Side-chain changes in a minibinder against a DUF5605 domain-containing protein

The target is a DUF5605 domain-containing protein from Actinomycetes.

Target sequence: MPDGRIDPLPSDWDAPWGGSGGVQLVYFGFNRPRFRTIVRDPADEWIVDVVDTWGMTVTRVPGVFSGSFRVELPARQFMAIRLTKVLS

Starting minibinder: SDEIEEIFEKFKNNKFKDKEEVIEAFKKLLPDFDDEEVPDFVKAIKGAGMEQAIPLLRLLAILIMDGEDPDEIKEVISAIYKIFKKMVS

Co-folded model of the target and the binder:
Amino acid sequence: MPDGRIDPLPSDWDAPWGGSGGVQLVYFGFNRPRFRTIVRDPADEWIVDVVDTWGMTVTRVPGVFSGSFRVELPARQFMAIRLTKVLS
Amino acid sequence: SDEIEEIFEKFKNNKFKDKEEVIEAFKKLLPDFDDEEVPDFVKAIKGAGMEQAIPLLRLLAILIMDGEDPDEIKEVISAIYKIFKKMVS
């Protein structure tokens, strides 16, 4: 079973999430979010990438994240966040 | 291959004419990672408008190019498929 359960954000934009194994993605479509707060099991650690589908870029957010954390976004359409679980 | 490079250039330059061309490009990106869900994903692409499908396929292309491990790339594809299905259901 993939470990990447889909967890919608509580404040909710109803943005679609997809997960498989240690990878989770959320795609914001037409929305222009300035940030998203992501909540995961504090036992898990994540690497965070901000993906700009229009600019075709992947930007690593510095650090390793767990529990509740805020991801800043550039207020543009067609953004995504990729979470990658840190494996030990 | 030259064919995959052409596909990424079309995504980068937004040069697809219609949904069918996008679907054909998608099939070429997936032949080594296809399993049980590719036919359903093709159906979902055909059901979506170009305005929604193209950014998701650009997301797929970016993350395939950024990936290093074939198994992680399969997981990215599966994750994007789940997103796309939710958008078109």
């Amino acid at each position: 079973m993939p470990d990447g359960r889909i967890d919608p954000l509580p404040s909710d934009w109803d943005a679609p999430w997809g997960g498989s194994g240690g990878v989770q993605l959320v795609y914001f479509g037409f929305n222009r979010p300035r940030f998203r707060t992501i909540v995961r099991d504090p036992a898990d650690e994540w690497i965070v990438d901000v993906v700009d589908t229009w600019g075709m870029t992947v930007t690593r957010v510095p650090g390793v994240f767990s529990g509740s954390f805020r991801v800043e976004l550039p207020a543009r359409q067609f953004m995504a966040i990729r979470l990658t679980k840190v494996l030990s | 291959s030259d064919e995959i490079e052409e596909i990424f250039e079309k995504f980068k330059n937004n040069k697809f004419k219609d949904k069918e061309e996008v679907i054909e490009a998608f099939k070429k990106l997936l032949p080594d990672f296809d399993d049980e869900e590719v036919p359903d994903f093709v159906k979902a692409i055909k059901g979506a408008g170009m305005e929604q499908a193209i950014p998701l396929l650009r997301l797929l292309a970016i993350l395939i190019m950024d990936g290093e491990d074939p198994d992680e790339i399969k997981e990215v594809i599966s994750a994007i498929y789940k997103i796309f299905k939710k958008m078109v259901s």

All structures and binding effects described here are computed, not measured.

1. The starting design is the first template, the best design so far against which a variant is compared. The change is arginine 58 to aspartate, in the binder's fourth helix. Arg58 hydrogen-bonds to the target backbone at Thr53 and Trp54 and lies against Trp54 and Met56. Predicted affinity falls sharply, and no reliable complex emerges. Aspartate is probably too short to reach that backbone, and it has no side-chain hydrogen-bond donor.

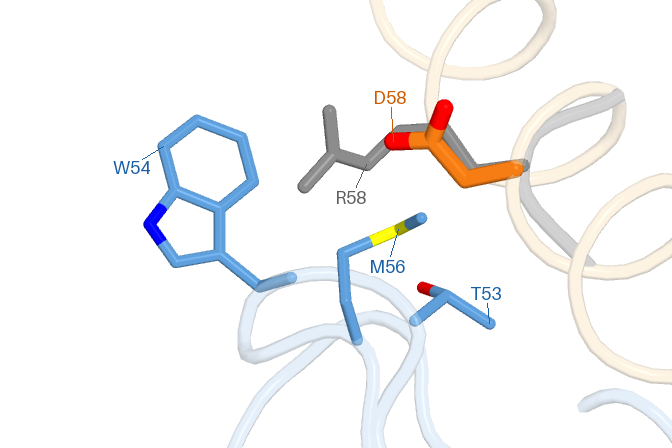
Arginine 58 to aspartate beside target Thr53, Trp54 and Met56, with the old side chain gray, the new one orange and the target's residues blue. Throughout, dashed lines are the polar contacts of just the one model drawn; the text follows the consensus of the predictions, so the two can differ.

2. In the fifth helix, the change is lysine 82 to alanine. Lys82 hydrogen-bonds to the backbone of target Gly19. Predicted affinity is about the same, and the template stays. Ala82 only grazes the target's Trp17 and Gly18, while binder Glu75 gains a backbone hydrogen bond at target Val23. The lysine's bond appears dispensable.

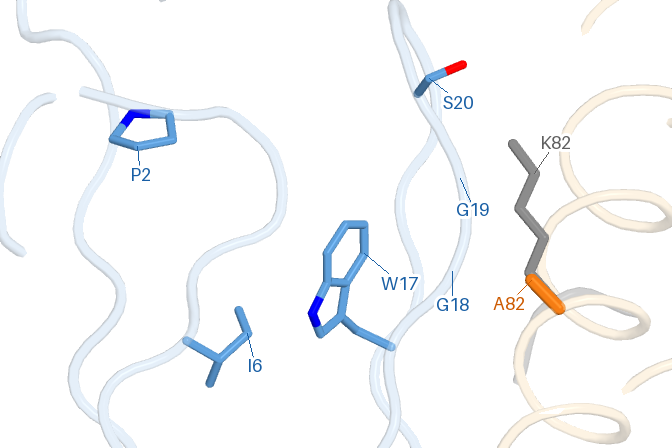
Lysine 82 to alanine near target Trp17, Gly18, Gly19 and Ser20.

3. This variant combines leucine 56 to methionine with leucine 59 to lysine. Leu56 touches the target's Tyr27, and Leu59 its Val51, Thr53 and Ala80. It is expected to be a much weaker binder, with no dependable placement on the target. Burying a lysine's charge in a largely nonpolar patch is a plausible cause, though neither change is tested alone.

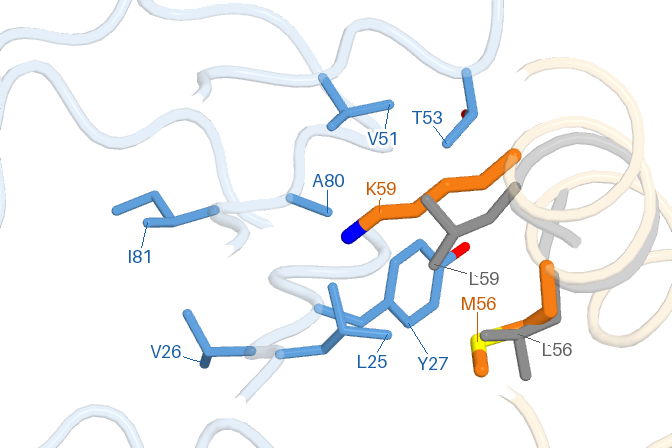
Leucine 56 to methionine and leucine 59 to lysine, overlaid on the template's pose, near target Tyr27, Val51, Thr53 and Ala80.

4. The changes are alanine 48 to arginine and proline 55 to alanine. Ala48, in a loop, has no lasting target contact, while Pro55, in the fourth helix, rests against target Tyr27 and Phe78. The variant comes out ahead in the prediction and becomes the template. Arg48 also makes no lasting contact, and Ala55 keeps Phe78. Alanine may suit the helix better than proline, but the contacts do not explain the gain, and neither change can take the credit alone.

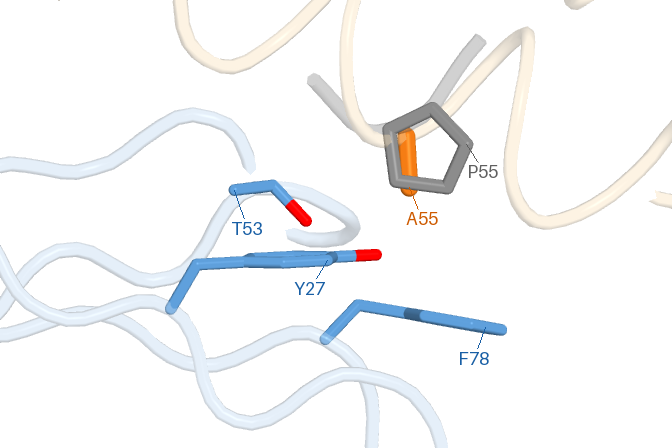
Proline 55 to alanine beside target Tyr27, Thr53 and Phe78.

5. Next come leucine 63 to lysine and isoleucine 83 to histidine. Leu63 meets the target's Leu25 and Arg82, and Ile83 sits against its Pro16, Trp17, Leu25 and Tyr27. The result is a large predicted loss, without a convincing bound structure. Both changes put polar groups on a hydrophobic surface, and Lys63 would bring a positive charge near the target's arginine. Either could be responsible.

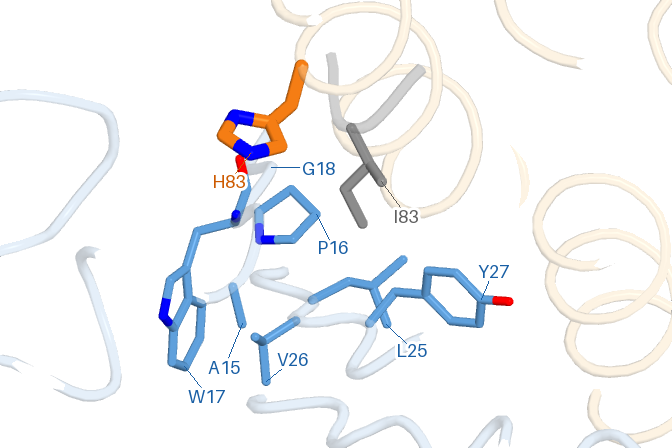
Isoleucine 83 to histidine, overlaid on the template's pose, near target Pro16, Trp17, Leu25 and Tyr27.

6. In the fifth helix, the change is alanine 79 to phenylalanine. Ala79 lies against target Gly19. Predicted affinity decreases, so the template is kept. The ring reaches the target's Pro16, Trp17, Gly18, Leu25 and Tyr27, but binder Ile62 and Asp66 lose target Val58, and binder Glu75 loses target Val23. A bulky residue may prop the helices away from the surface, touching more itself at its neighbours' expense.

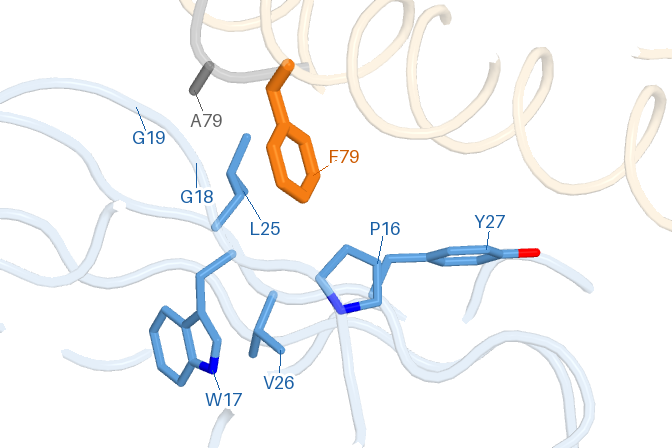
Alanine 79 to phenylalanine among target Pro16, Trp17, Gly18, Gly19, Leu25 and Tyr27.

7. This variant pairs leucine 63 to valine with aspartate 66 to leucine. Leu63 contacts target Leu25 and Arg82, while Asp66 touches target Val58 and forms a salt bridge with that same arginine. It comes out far behind in the prediction, and its position on the target is uncertain. Valine has less reach and leucine cannot form the salt bridge, so both changes plausibly contribute.

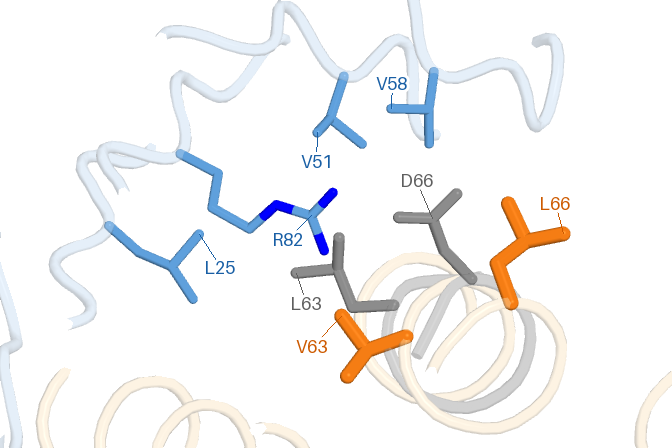
Leucine 63 to valine and aspartate 66 to leucine near target Leu25, Val51, Val58 and Arg82.

8. The single change is isoleucine 83 to phenylalanine, at the residue that meets target Pro16, Trp17, Leu25 and Tyr27. Predicted affinity drops steeply. The binder shifts on the target, and Phe83 ends up against the target's Asp14, Ala15 and Pro16, away from Leu25 and Tyr27. Hydrophobicity alone is evidently not enough here, and the ring probably does not fit the space that isoleucine fills.

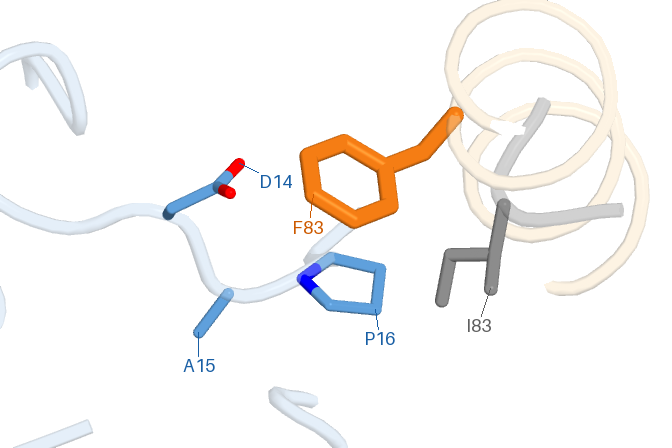
Isoleucine 83 to phenylalanine, with the template overlaid on the variant's pose, near target Asp14, Ala15 and Pro16.

9. In the fourth helix, the change is glutamate 51 to aspartate. Glu51 only brushes the target's Phe30, Trp54 and Phe78. Predicted affinity holds roughly level, and the template is unchanged. Asp51 settles against Trp54 and Phe78, while binder Lys86 loses target Trp17. Position 51 seems to lie at the rim, where side-chain length matters little.

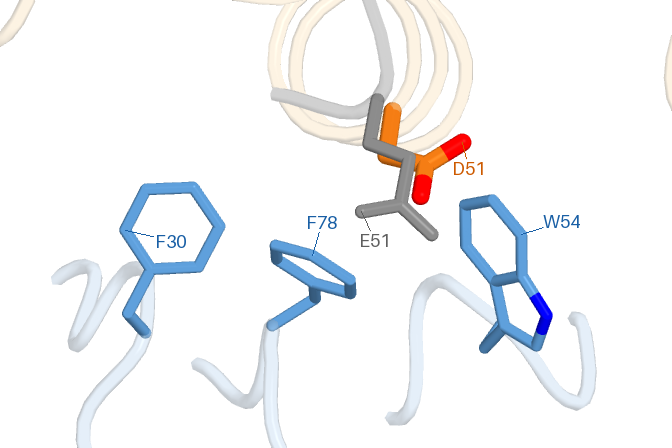
Glutamate 51 to aspartate beside target Phe30, Trp54 and Phe78.

10. Here glutamine 52 to glutamate accompanies isoleucine 83 to threonine. Gln52 hydrogen-bonds to target Tyr27 and touches Phe30, and Ile83 spans the target's Pro16, Trp17, Leu25 and Tyr27. This variant is expected to be a far weaker binder. Glu52 preserves the glutamine's contacts, whereas Thr83 keeps only Pro16. That points to the smaller, more polar threonine leaving the hydrophobic site underfilled, although the new charge at 52 may also matter.

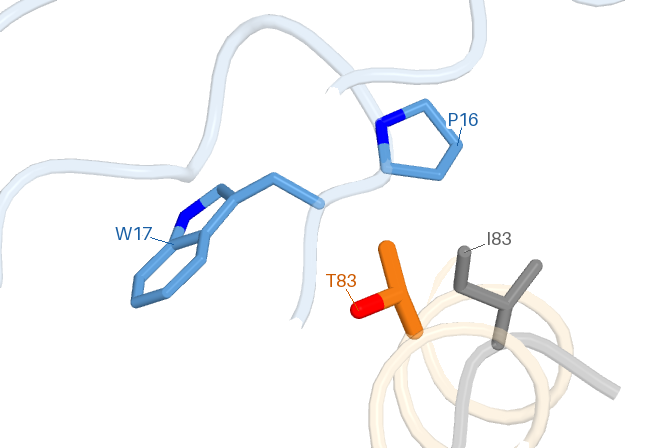
Isoleucine 83 to threonine, with the template overlaid on the variant's pose, near target Pro16 and Trp17.

11. The changes are glutamate 51 to isoleucine and lysine 82 to glutamine. Glu51 skims target Phe30, Trp54 and Phe78, and Lys82 lies on target Gly19 and hydrogen-bonds to its backbone. The prediction shows essentially no difference, so neither change is kept. Ile51 contacts Trp54 and Phe78, and Gln82 retains the backbone bond while also touching target Gly18. As with the earlier variants at these positions, both appear tolerant.

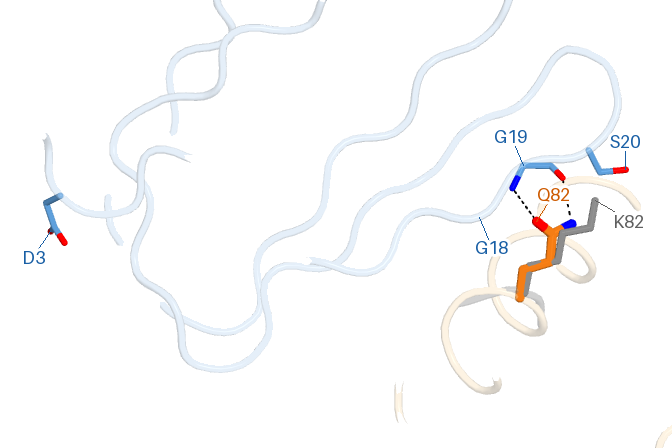
Lysine 82 to glutamine near target Gly18, Gly19 and Ser20.

12. In the fourth helix, the change is isoleucine 54 to leucine. Ile54 rests against the target's Trp54. Predicted affinity rises, and this variant becomes the template. Leu54 touches the same tryptophan, while binder Ile62 trades target Val58 for Thr53. The contacts offer little explanation, but leucine favors a helix more than isoleucine does and may fit the ring better.

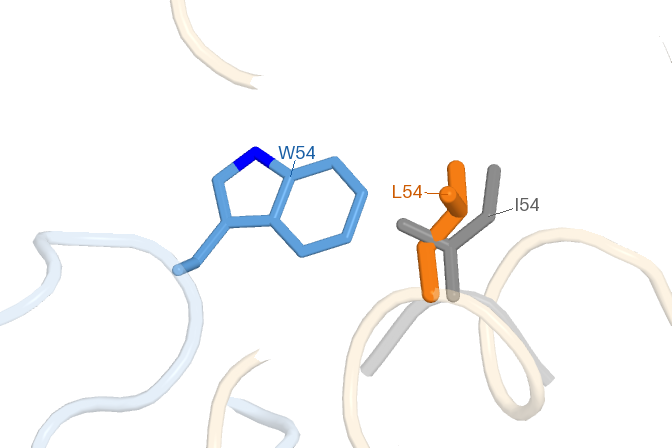
Isoleucine 54 to leucine beside target Trp54.

13. This variant carries glutamate 51 to aspartate and alanine 55 to isoleucine. Glu51 now touches target Phe78, and Ala55 touches both Tyr27 and Phe78. A large predicted loss follows. Asp51 has no stable contact, and Ile55 extends to the target's Thr53 and Trp54 as well. Meanwhile binder Gln52 loses its hydrogen bond to Tyr27, and binder Leu54 loses the tryptophan. Since Asp51 was neutral on the previous template, crowding by the branched isoleucine is the likelier cause.

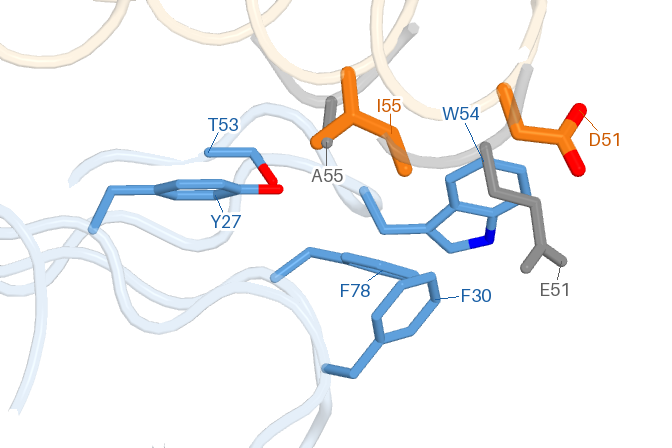
Alanine 55 to isoleucine and glutamate 51 to aspartate near target Tyr27, Phe30, Thr53, Trp54 and Phe78.

14. Alanine 55 to glutamate is combined with arginine 58 to aspartate. Ala55 sits against target Tyr27 and Phe78, and Arg58 against target Thr53, Trp54 and Met56. Predicted affinity decreases greatly, and the model finds no trustworthy complex. Asp58 alone had this effect on the starting design, so it may suffice here. A glutamate among aromatic rings is probably also unfavorable, but its share cannot be separated.

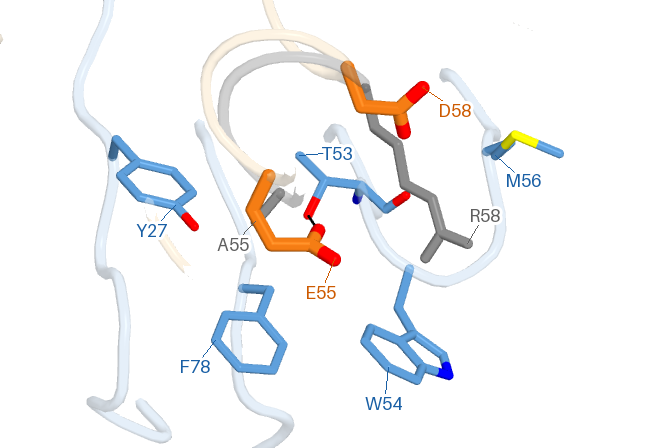
Alanine 55 to glutamate and arginine 58 to aspartate near target Tyr27, Thr53, Trp54, Met56 and Phe78.

15. The change is arginine 58 to glutamine. In this template, Arg58 lies along the target's Thr53, Trp54 and Met56 without hydrogen-bonding to them. Predicted affinity increases, making this variant the template. Gln58 hydrogen-bonds to the backbone of Thr53, and in the binder's first helix Phe11 gains target Trp54 and Lys12 gains target Met56. Unlike aspartate, glutamine can donate a hydrogen bond, and being smaller than arginine it may let the first helix approach. Positive charge is apparently unnecessary here.

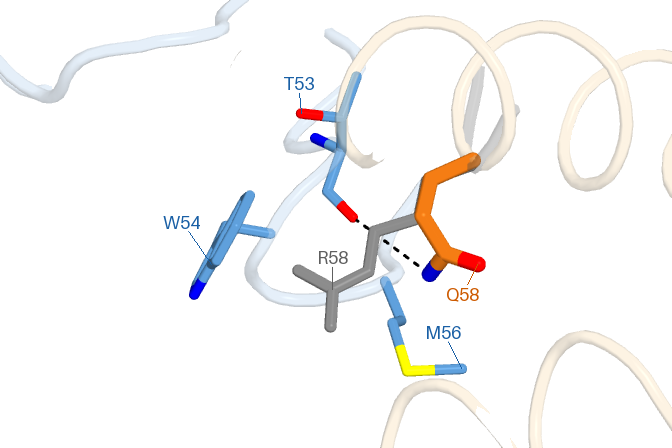
Arginine 58 to glutamine beside target Thr53, Trp54 and Met56.

16. Near the end of the fifth helix, the change is methionine 87 to valine. Met87 touches target Pro16 and Tyr27. The variant falls far behind the template in the prediction. Val87 reaches only Pro16, and binder Glu75 loses its hydrogen bonds to target Ser20 and the Gly21 backbone. Methionine's long, flexible side chain is probably needed to reach Tyr27 and keep this helix seated.

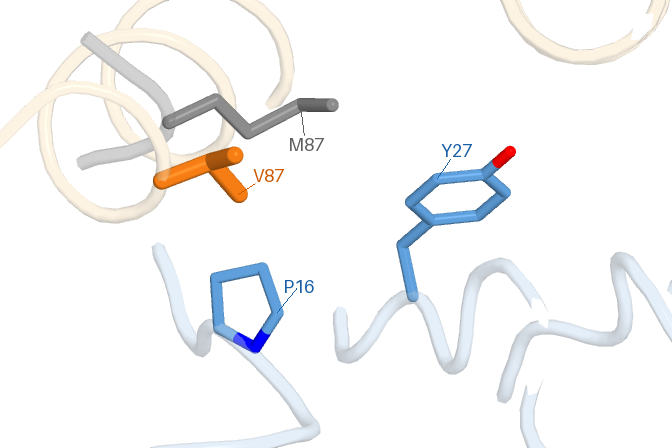
Methionine 87 to valine near target Pro16 and Tyr27.

17. The changes are phenylalanine 11 to tyrosine and aspartate 66 to asparagine. Phe11 lies against target Trp54 and Met56, while Asp66 touches target Val58 and forms the salt bridge with Arg82. Predicted affinity falls, and the template stands. Tyr11 adds a hydrogen bond to the backbone of Trp54, but binder Leu54 and Ala55 lose that tryptophan. Asn66 keeps Val58 and replaces the salt bridge with a hydrogen bond. Disturbed packing, the lost charge pairing or both could account for the result.

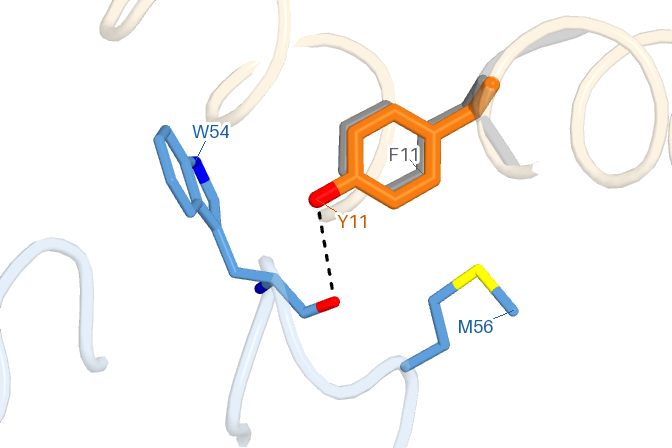
Phenylalanine 11 to tyrosine beside target Trp54 and Met56.

The best design overall is variant 15, which carries alanine 48 to arginine, isoleucine 54 to leucine, proline 55 to alanine and arginine 58 to glutamine. It is expected to be a much stronger binder than the starting design, and its interface is modelled with confidence.

Final sequence: SDEIEEIFEKFKNNKFKDKEEVIEAFKKLLPDFDDEEVPDFVKAIKGRGMEQALALLQLLAILIMDGEDPDEIKEVISAIYKIFKKMVS

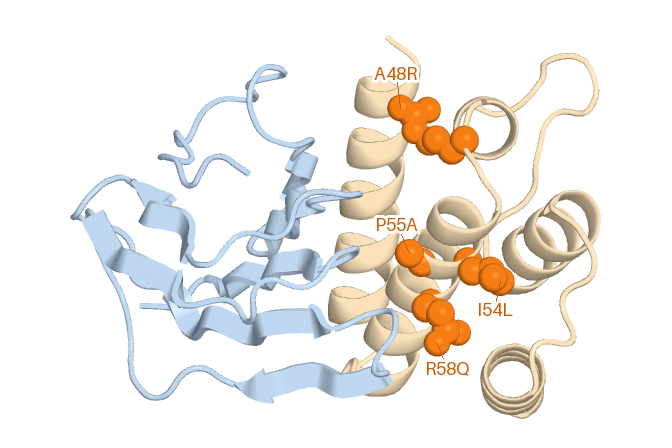
The whole final complex, with the target pale blue, the binder pale orange and the side chains that differ from the start as orange spheres.

The predictions favor a binder that lays well-fitted nonpolar side chains across the target's strands. In the fourth helix, binder Leu56, Leu59, Ile62 and Leu63 cover the target's Leu25, Tyr27, Val51, Thr53 and Ala80, though the evidence for the leucines comes from paired changes and Ile62 is never varied. In the fifth, Ile83 and the long Met87 meet target Pro16 and Tyr27. Small residues are preferred at binder positions 55 and 79, which face target Phe78 and Gly19 respectively. Around target Trp54 and Met56, the favored arrangement has binder Leu54 and Phe11.

Among polar groups, the predictions favor a neutral hydrogen-bond donor, glutamine, at binder position 58 for the backbone of target Thr53. The best design also keeps Asp66 paired with target Arg82, Gln52 bonded to target Tyr27 and Glu75 bonded to target Ser20, though none is tested alone. Binder positions 51 and 82 tolerate the changes tried. The predictions argue against aspartate at 58, bulk at 55 or 79, a ring at 83, a shortened side chain at 87, and charged or polar residues in the hydrophobic center.